Side-chain replacements in a nanobody designed against an Azospirillum Fic family protein

The site on this Fic family protein from Azospirillum posed a mixed chemical problem. A proline and a valine in strand structure lay among loops bearing tryptophan, histidine and glutamate, so a binder had to cover nonpolar surface while accommodating polar and charged neighbours. All structures and effects on binding described here were computed by a structure prediction model, and none was measured in a laboratory.

Target sequence: MGEAKRRKMAEQKDSVAPDVSGLAGDVSNHSPWADDSENWEPEKHPDYNYLMPLRCAAIEARLLAASDADKRAFLADTRPVHAELYDGLTPLGRAEYAGTYRGTANSSIEHYWPAINLVINGSEQPPVVTAHPLEVDGKMNAYAAKISTLQTGRDKNTTYAAIVARWLEFNQIHPYANGNGHISRLMVTVMGALTGHPLANTWTIHPSPLTDDAKLALANSNTREGLLSLARFILAHSL

Starting nanobody (VHH, 112 residues): EVQLVESGGGLVQAGGSLRLSCVASGINVKYYALAWYRQPPGNERDWVATIIGRKLYYADSVKGRFTVSRDNAKNTLYLQMNSLEPEDTATYYCWDYRGKIWGQGTLVTVSS

A model of the two together, with the target as the first chain:
Amino acid sequence: MGEAKRRKMAEQKDSVAPDVSGLAGDVSNHSPWADDSENWEPEKHPDYNYLMPLRCAAIEARLLAASDADKRAFLADTRPVHAELYDGLTPLGRAEYAGTYRGTANSSIEHYWPAINLVINGSEQPPVVTAHPLEVDGKMNAYAAKISTLQTGRDKNTTYAAIVARWLEFNQIHPYANGNGHISRLMVTVMGALTGHPLANTWTIHPSPLTDDAKLALANSNTREGLLSLARFILAHSL
Amino acid sequence: EVQLVESGGGLVQAGGSLRLSCVASGINVKYYALAWYRQPPGNERDWVATIIGRKLYYADSVKGRFTVSRDNAKNTLYLQMNSLEPEDTATYYCWDYRGKIWGQGTLVTVSS
């Protein structure tokens, strides 16, 4: 990709390694994923478009039917659900990318550092830098404590403000190599149900329901205006 | 204490090339997220390029002309600028995402 990545935009074509997915025979040993261990893109896996909608629907239904205690357990530690959601969609030899926080000591993703990439009105935005790998474990431990303070029995606006704050913080930490969007939307669904303020069917896990403005606010918002924008967005998806 | 010191700016004719340097102290460039920004005269700072680990990101206006690299032994981030245009005239800054620290900047002037 080195020199080729800077080719002029005379051609709108992604520069990638040769596609070996069509080679017959031992495709499992030649997954196009084997050489992209630092660049996990599960949406390029041949089974992604089939598995993701099915798994998102099944997991969402199970979480919504779960007890309040099991809902809270999921919110405090999403790793088992991430493992289930991305099982078999990881690069070859990188199975623990599913269900393991990046930065975990002595793991295959110990040094994995993703960015949130945004294109707004056709323009590339600066990448949003996520938590440093060495800080992820500590930040997720602190986050789990904040999740445990989510109160029920509050009005809709107060509840959704609390949900948005927790949604925003999870995305800012960005604890997985990929799949943070799916997991965080599942968390919003579960927080809504747990607090008695469920989301409407227009709030989907897959595909993402986020507009460009919502994506930008979720990625960058540390301002009152951005938080209000996210709150308005999620309320439009509430029941 | 983290410090970022840019150098290599100057006057260059359109079509020319220039290499900027950002020498870091107090951090190890290998393990940090760093960026180049530029501030054209009378304008706000614009993002140019970012390096995170081994991943490189470029603004559309500089793709194919600018290249970010680092030299870990010298603890230095570089910006190689080729095919310079008058619109590239700006003060160029190095940015440390984690420490939220700017360098002092280095002025690049591209004459037509």

Residues were numbered sequentially along each chain, without an antibody scheme. In the starting design, binder A33 and I52 lay against target W113 and V129, binder Y97 also met V129, and binder T50 and Y57 met target P127. From the binder framework, W47 covered target E124 through P127, while D60 and K63 engaged E124. Each candidate was made from, and compared with, the best design up to that point, called the working design.

The replacement Y32->H, in CDR1, was predicted to be beneficial. Both the tyrosine and the smaller histidine only grazed target W113. The binder shifted on the target, but the contacts offered no clear reason for the gain. H32 entered the working design.

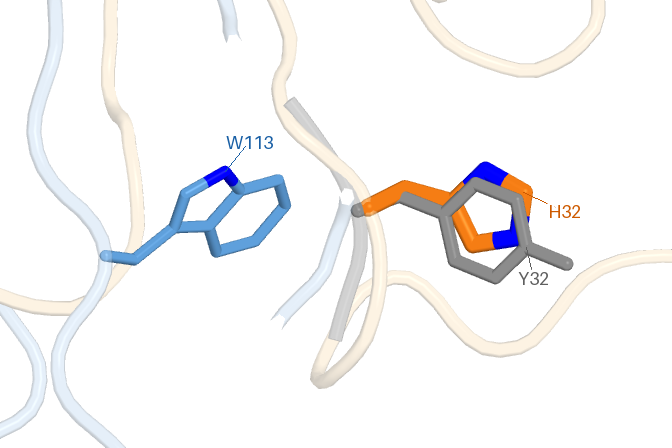
Binder Y32->H near target W113, with the old side chain in gray, the new one in orange and the target in blue. These views use one predicted model apiece and draw its polar contacts as dashes; only those that persist from model to model count as bonds in the text.

The candidate T50->Q/L56->V, both in CDR2, was predicted to bind far worse and was dropped. Binder T50 had rested on target P127, whereas L56 had made no consistent contact. The model could not place the variant with confidence, so its contacts were unknown. A longer glutamine may have crowded the proline, or valine may have disturbed the binder's own structure, but the two effects were not separated.

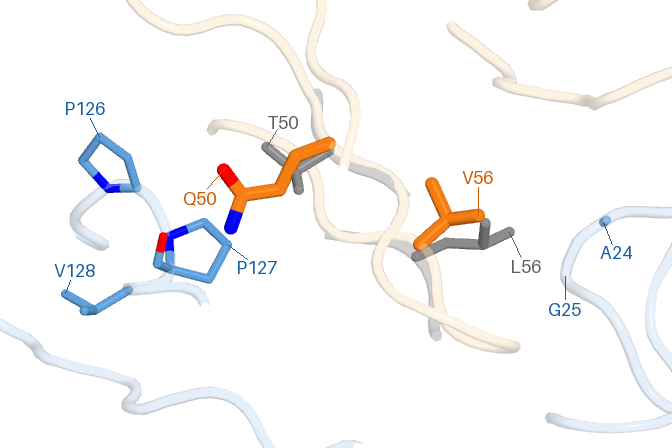
Binder T50->Q/L56->V, shown with target A24, G25, P126, P127 and V128.

By the model, A33->G in CDR1 made the nanobody less likely to bind. The alanine had contacted target W113 and V129, while glycine only brushed W113. In the altered pose, binder Y31, R54 and R98 found contacts with target H111, A34 and W113, respectively, but binder I52 left target P127 and R98 lost its salt bridge to target E135. Removing the methyl group probably left a small nonpolar space unfilled. Alanine was retained.

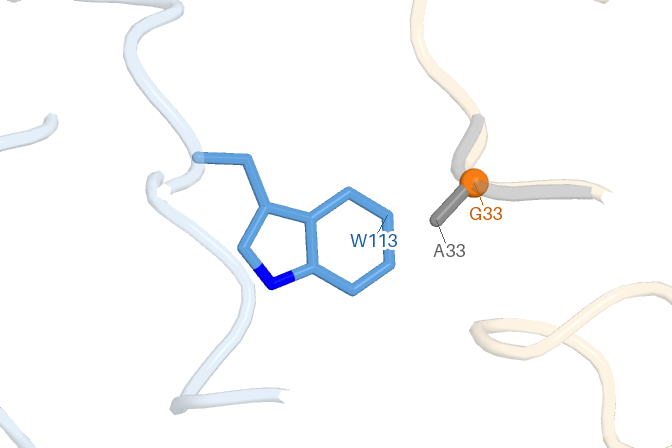
Binder A33->G beside target W113.

The CDR1 pair N28->L/Y31->D was predicted to bind better. Binder position 28 had no steady partner on the target before or after. Binder Y31 had lain against target H132, whereas D31, in a shifted pose, only skimmed H132 and W113. The gain thus came despite lighter contact, and this candidate could not show which replacement was responsible. Both were carried forward alongside H32.

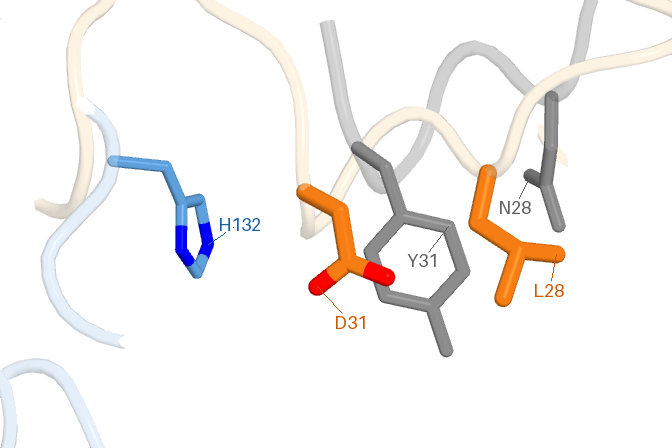
Binder N28->L/Y31->D, shown with target H132.

Repeated on this new working design, A33->G was predicted to be deleterious. The pose moved, and the alanine's contacts with target W113 and V129 again gave way to a marginal touch on W113. The same result with two versions of CDR1 supported a role for the methyl group, although the added backbone flexibility of glycine may also have mattered. A33 stayed.

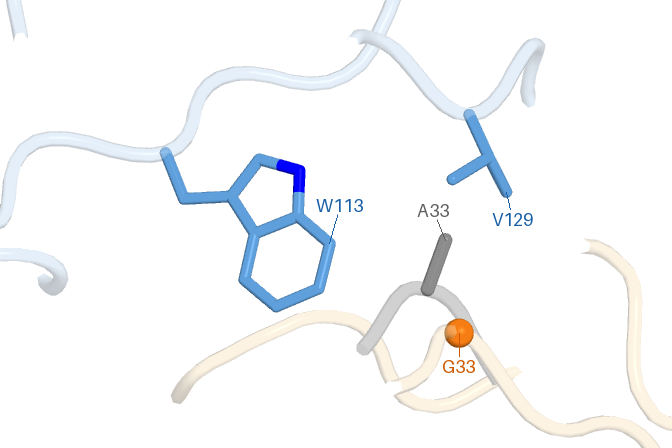
Binder A33->G with target W113 and V129.

D31->T/Y57->R, spanning CDR1 and CDR2, was predicted to bind worse. Where binder D31 had made only glancing contacts, T31 formed a hydrogen bond through its backbone to target H132. Binder R57 kept the tyrosine's contact with target P127 and added packing and a hydrogen bond with target N117. As the pose changed, binder R98 reached H132 and I52 lost P127. The new polar contacts may not have repaid the cost of shedding water and losing nonpolar packing. Neither replacement was tested alone, and neither was kept.

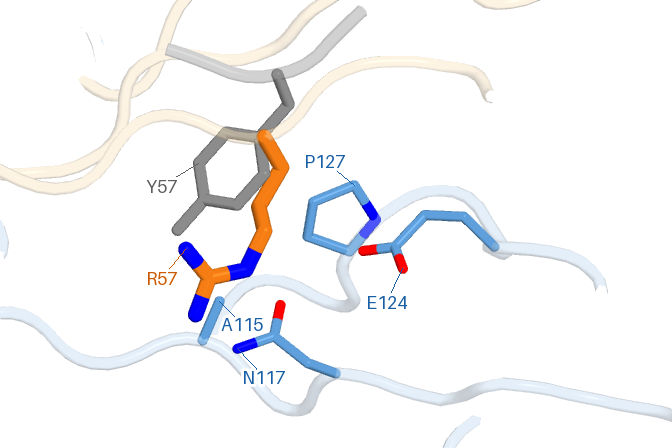
Binder Y57->R among target A115, N117, E124 and P127.

With A33->Y in CDR1, the model judged the nanobody less likely to bind. The tyrosine preserved the alanine's contacts with target W113 and V129, reached target A34 and hydrogen-bonded to the W113 backbone. In the new pose, binder K30 and D31 gained hydrogen bonds to target S31 and W33. However, binder I52 exchanged W113 and V129 for target A115, and binder D60 no longer packed against target E124. The large ring appeared to make its contacts by displacing I52, and the working design was left unchanged.

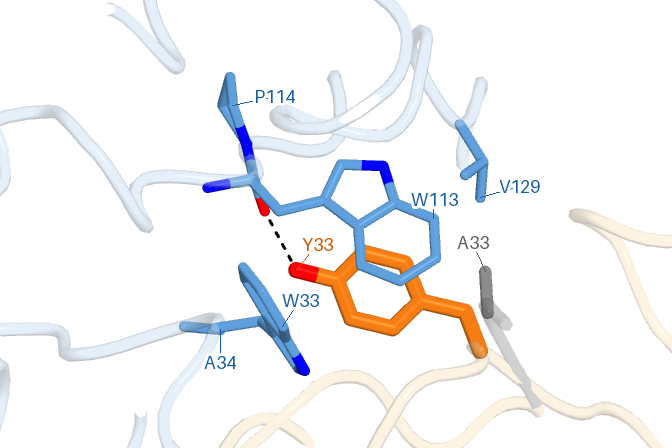
Binder A33->Y with target W33, A34, W113, P114 and V129.

I52->E, in CDR2, was predicted to be strongly deleterious. The isoleucine had bridged target W113, P127 and V129. Glutamate still met W113 and V129 but missed P127, in a shifted pose that also brought binder R98 into packing contact with target E135. A carboxylate is costly to remove from water, and these largely nonpolar partners probably offered little in return. I52 was retained.

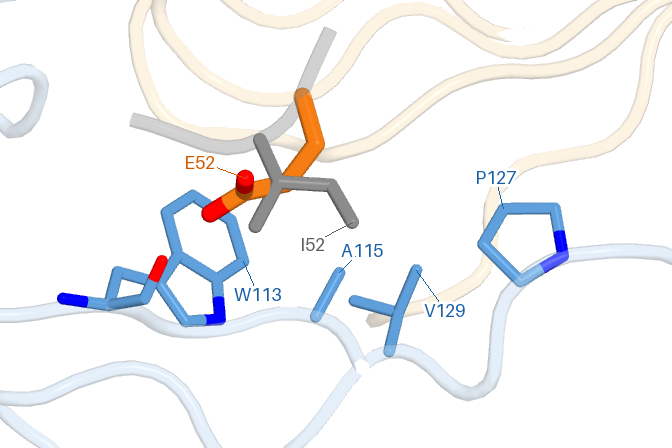
Binder I52->E facing target W113, A115, P127 and V129.

The CDR1 candidate A33->I was predicted to bind far worse and was set aside. Alanine had fitted against target W113 and V129, but no reliable pose emerged for isoleucine. Since both residues are nonpolar, shape was the likelier problem: a side chain that branches next to the backbone may not have fitted a space suited to a methyl group.

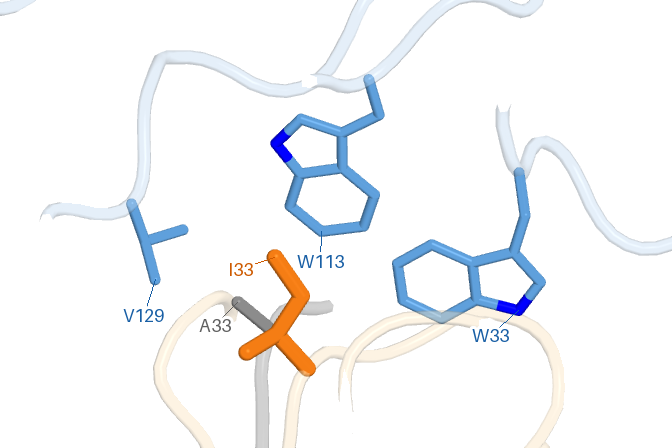
Binder A33->I, shown with target W33, W113 and V129.

In CDR3, R98->N made the nanobody more likely to bind, by the model. The arginine had formed a salt bridge with target E135, whereas the asparagine only grazed target W113 after the binder shifted. The contacts did not account for the gain, although exposed salt bridges often contribute little and a long, flexible arginine is costly to hold in place. N98 joined the working design.

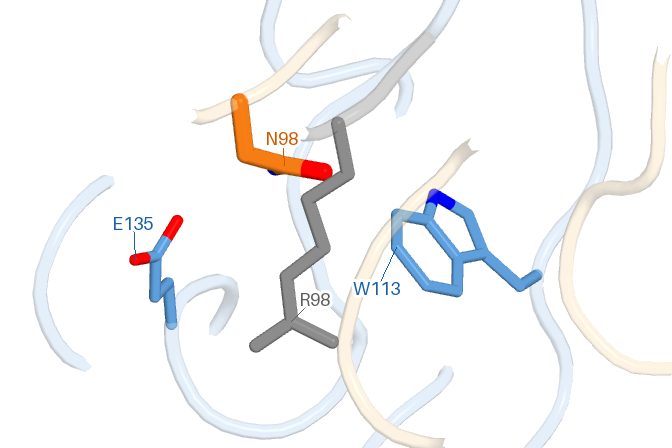
Binder R98->N with target W113 and E135.

Y58->F/Y97->L, in CDR2 and CDR3, was predicted to be roughly neutral. Binder residue 58 skimmed target E124 with or without its hydroxyl, and binder L97 rested on target V129 as the tyrosine had. The pose moved, and binder D60 lost its hydrogen bond to the E124 backbone. V129 seemed to accept an aliphatic partner as well as an aromatic one, though opposing effects could have cancelled. Both tyrosines remained.

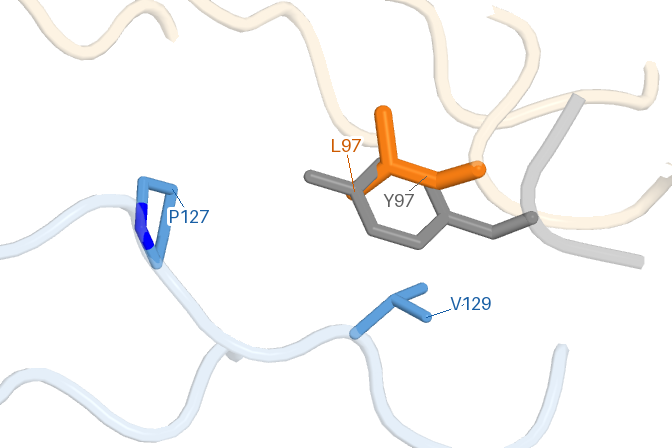
Binder Y97->L near target P127 and V129.

For I52->V/Y97->F, also in CDR2 and CDR3, the prediction was worse binding. Binder F97 maintained the contact with target V129. The shorter V52, in a changed pose, kept target W113 and met A115 but no longer reached P127 or V129. That lost reach was a plausible cause, although removal of the Y97 hydroxyl could not be excluded. The pair was not adopted.

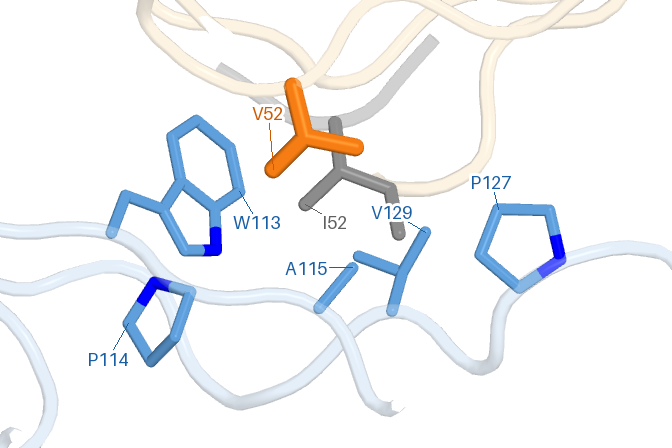
Binder I52->V with target W113, P114, A115, P127 and V129.

The model rated A33->L/Y57->K, in CDR1 and CDR2, much less likely to bind. Binder L33 kept target V129 but traded W113 for target W33 and P127. Binder K57 gave up the tyrosine's contacts with target A115 and P127 for a salt bridge to E124. The rearranged interface gained other contacts, including a salt bridge from binder K55 to target D36, but binder I52 lost W113 and V129, and D60 lost its hydrogen bond to the E124 backbone. As with tyrosine, bulk at binder position 33 may have dislodged I52, though the lysine could have shared the blame. Both replacements were discarded.

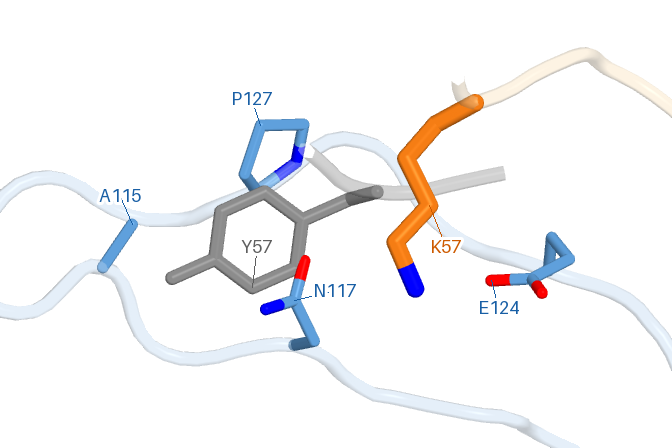
Binder Y57->K among target A115, N117, E124 and P127.

D31->Y, which restored the starting residue at this CDR1 position, was predicted to be strongly deleterious. The pose shifted, but both side chains only brushed target W113 and H132, so the contacts left the loss unexplained. This single replacement did show that the model preferred aspartate to tyrosine here, suggesting that Y31->D had contributed to the earlier paired gain. D31 was kept.

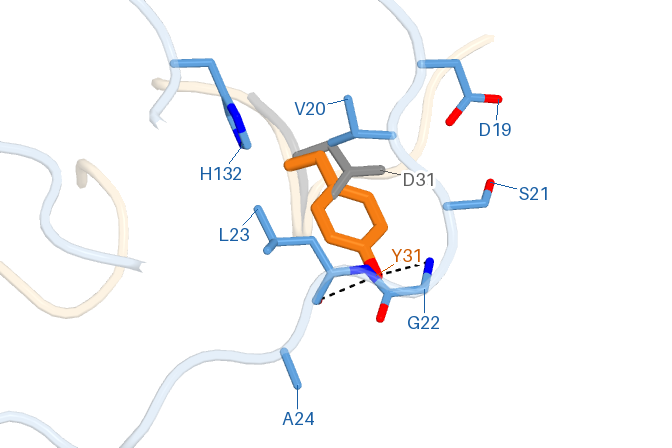
Binder D31->Y, shown with target H132 and the segment from D19 to A24.

The best design overall carried N28->L/Y31->D/Y32->H/R98->N. It was predicted to bind far better than the starting nanobody, and its interface was modelled with moderate confidence.

Final sequence: EVQLVESGGGLVQAGGSLRLSCVASGILVKDHALAWYRQPPGNERDWVATIIGRKLYYADSVKGRFTVSRDNAKNTLYLQMNSLEPEDTATYYCWDYNGKIWGQGTLVTVSS

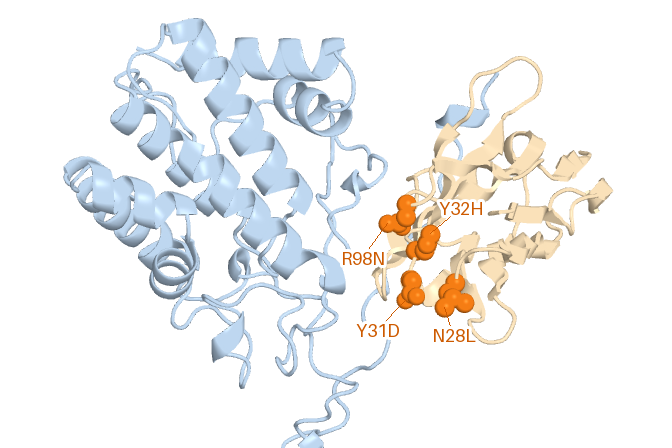
The final complex, with the target in pale blue, the binder in pale orange and the side chains that differ from the start as orange spheres.

Taken together, the predictions favored a closely fitted nonpolar surface over target W113, P127 and V129, supplied by binder A33, T50, I52, Y57 and Y97. Alanine was preferred at position 33 over both glycine and larger residues, and position 52 appeared to need a nonpolar side chain long enough to span all three target residues. Evidence from paired replacements, and therefore less certain, favored threonine at 50 and tyrosine over a basic residue at 57, and allowed leucine at 97. Binder W47 along target E124 through P127, D60 and K63 at E124, and K55 hydrogen-bonded to target N39 completed the interface, but were never varied.

At the edge of the site, the predictions favored smaller polar residues with only light contact, namely binder D31, H32 and N98. They argued against tyrosine at 31, glycine or bulk at 33 and a negative charge at 52, and against new hydrogen bonds or salt bridges that came at the expense of the packing around binder I52.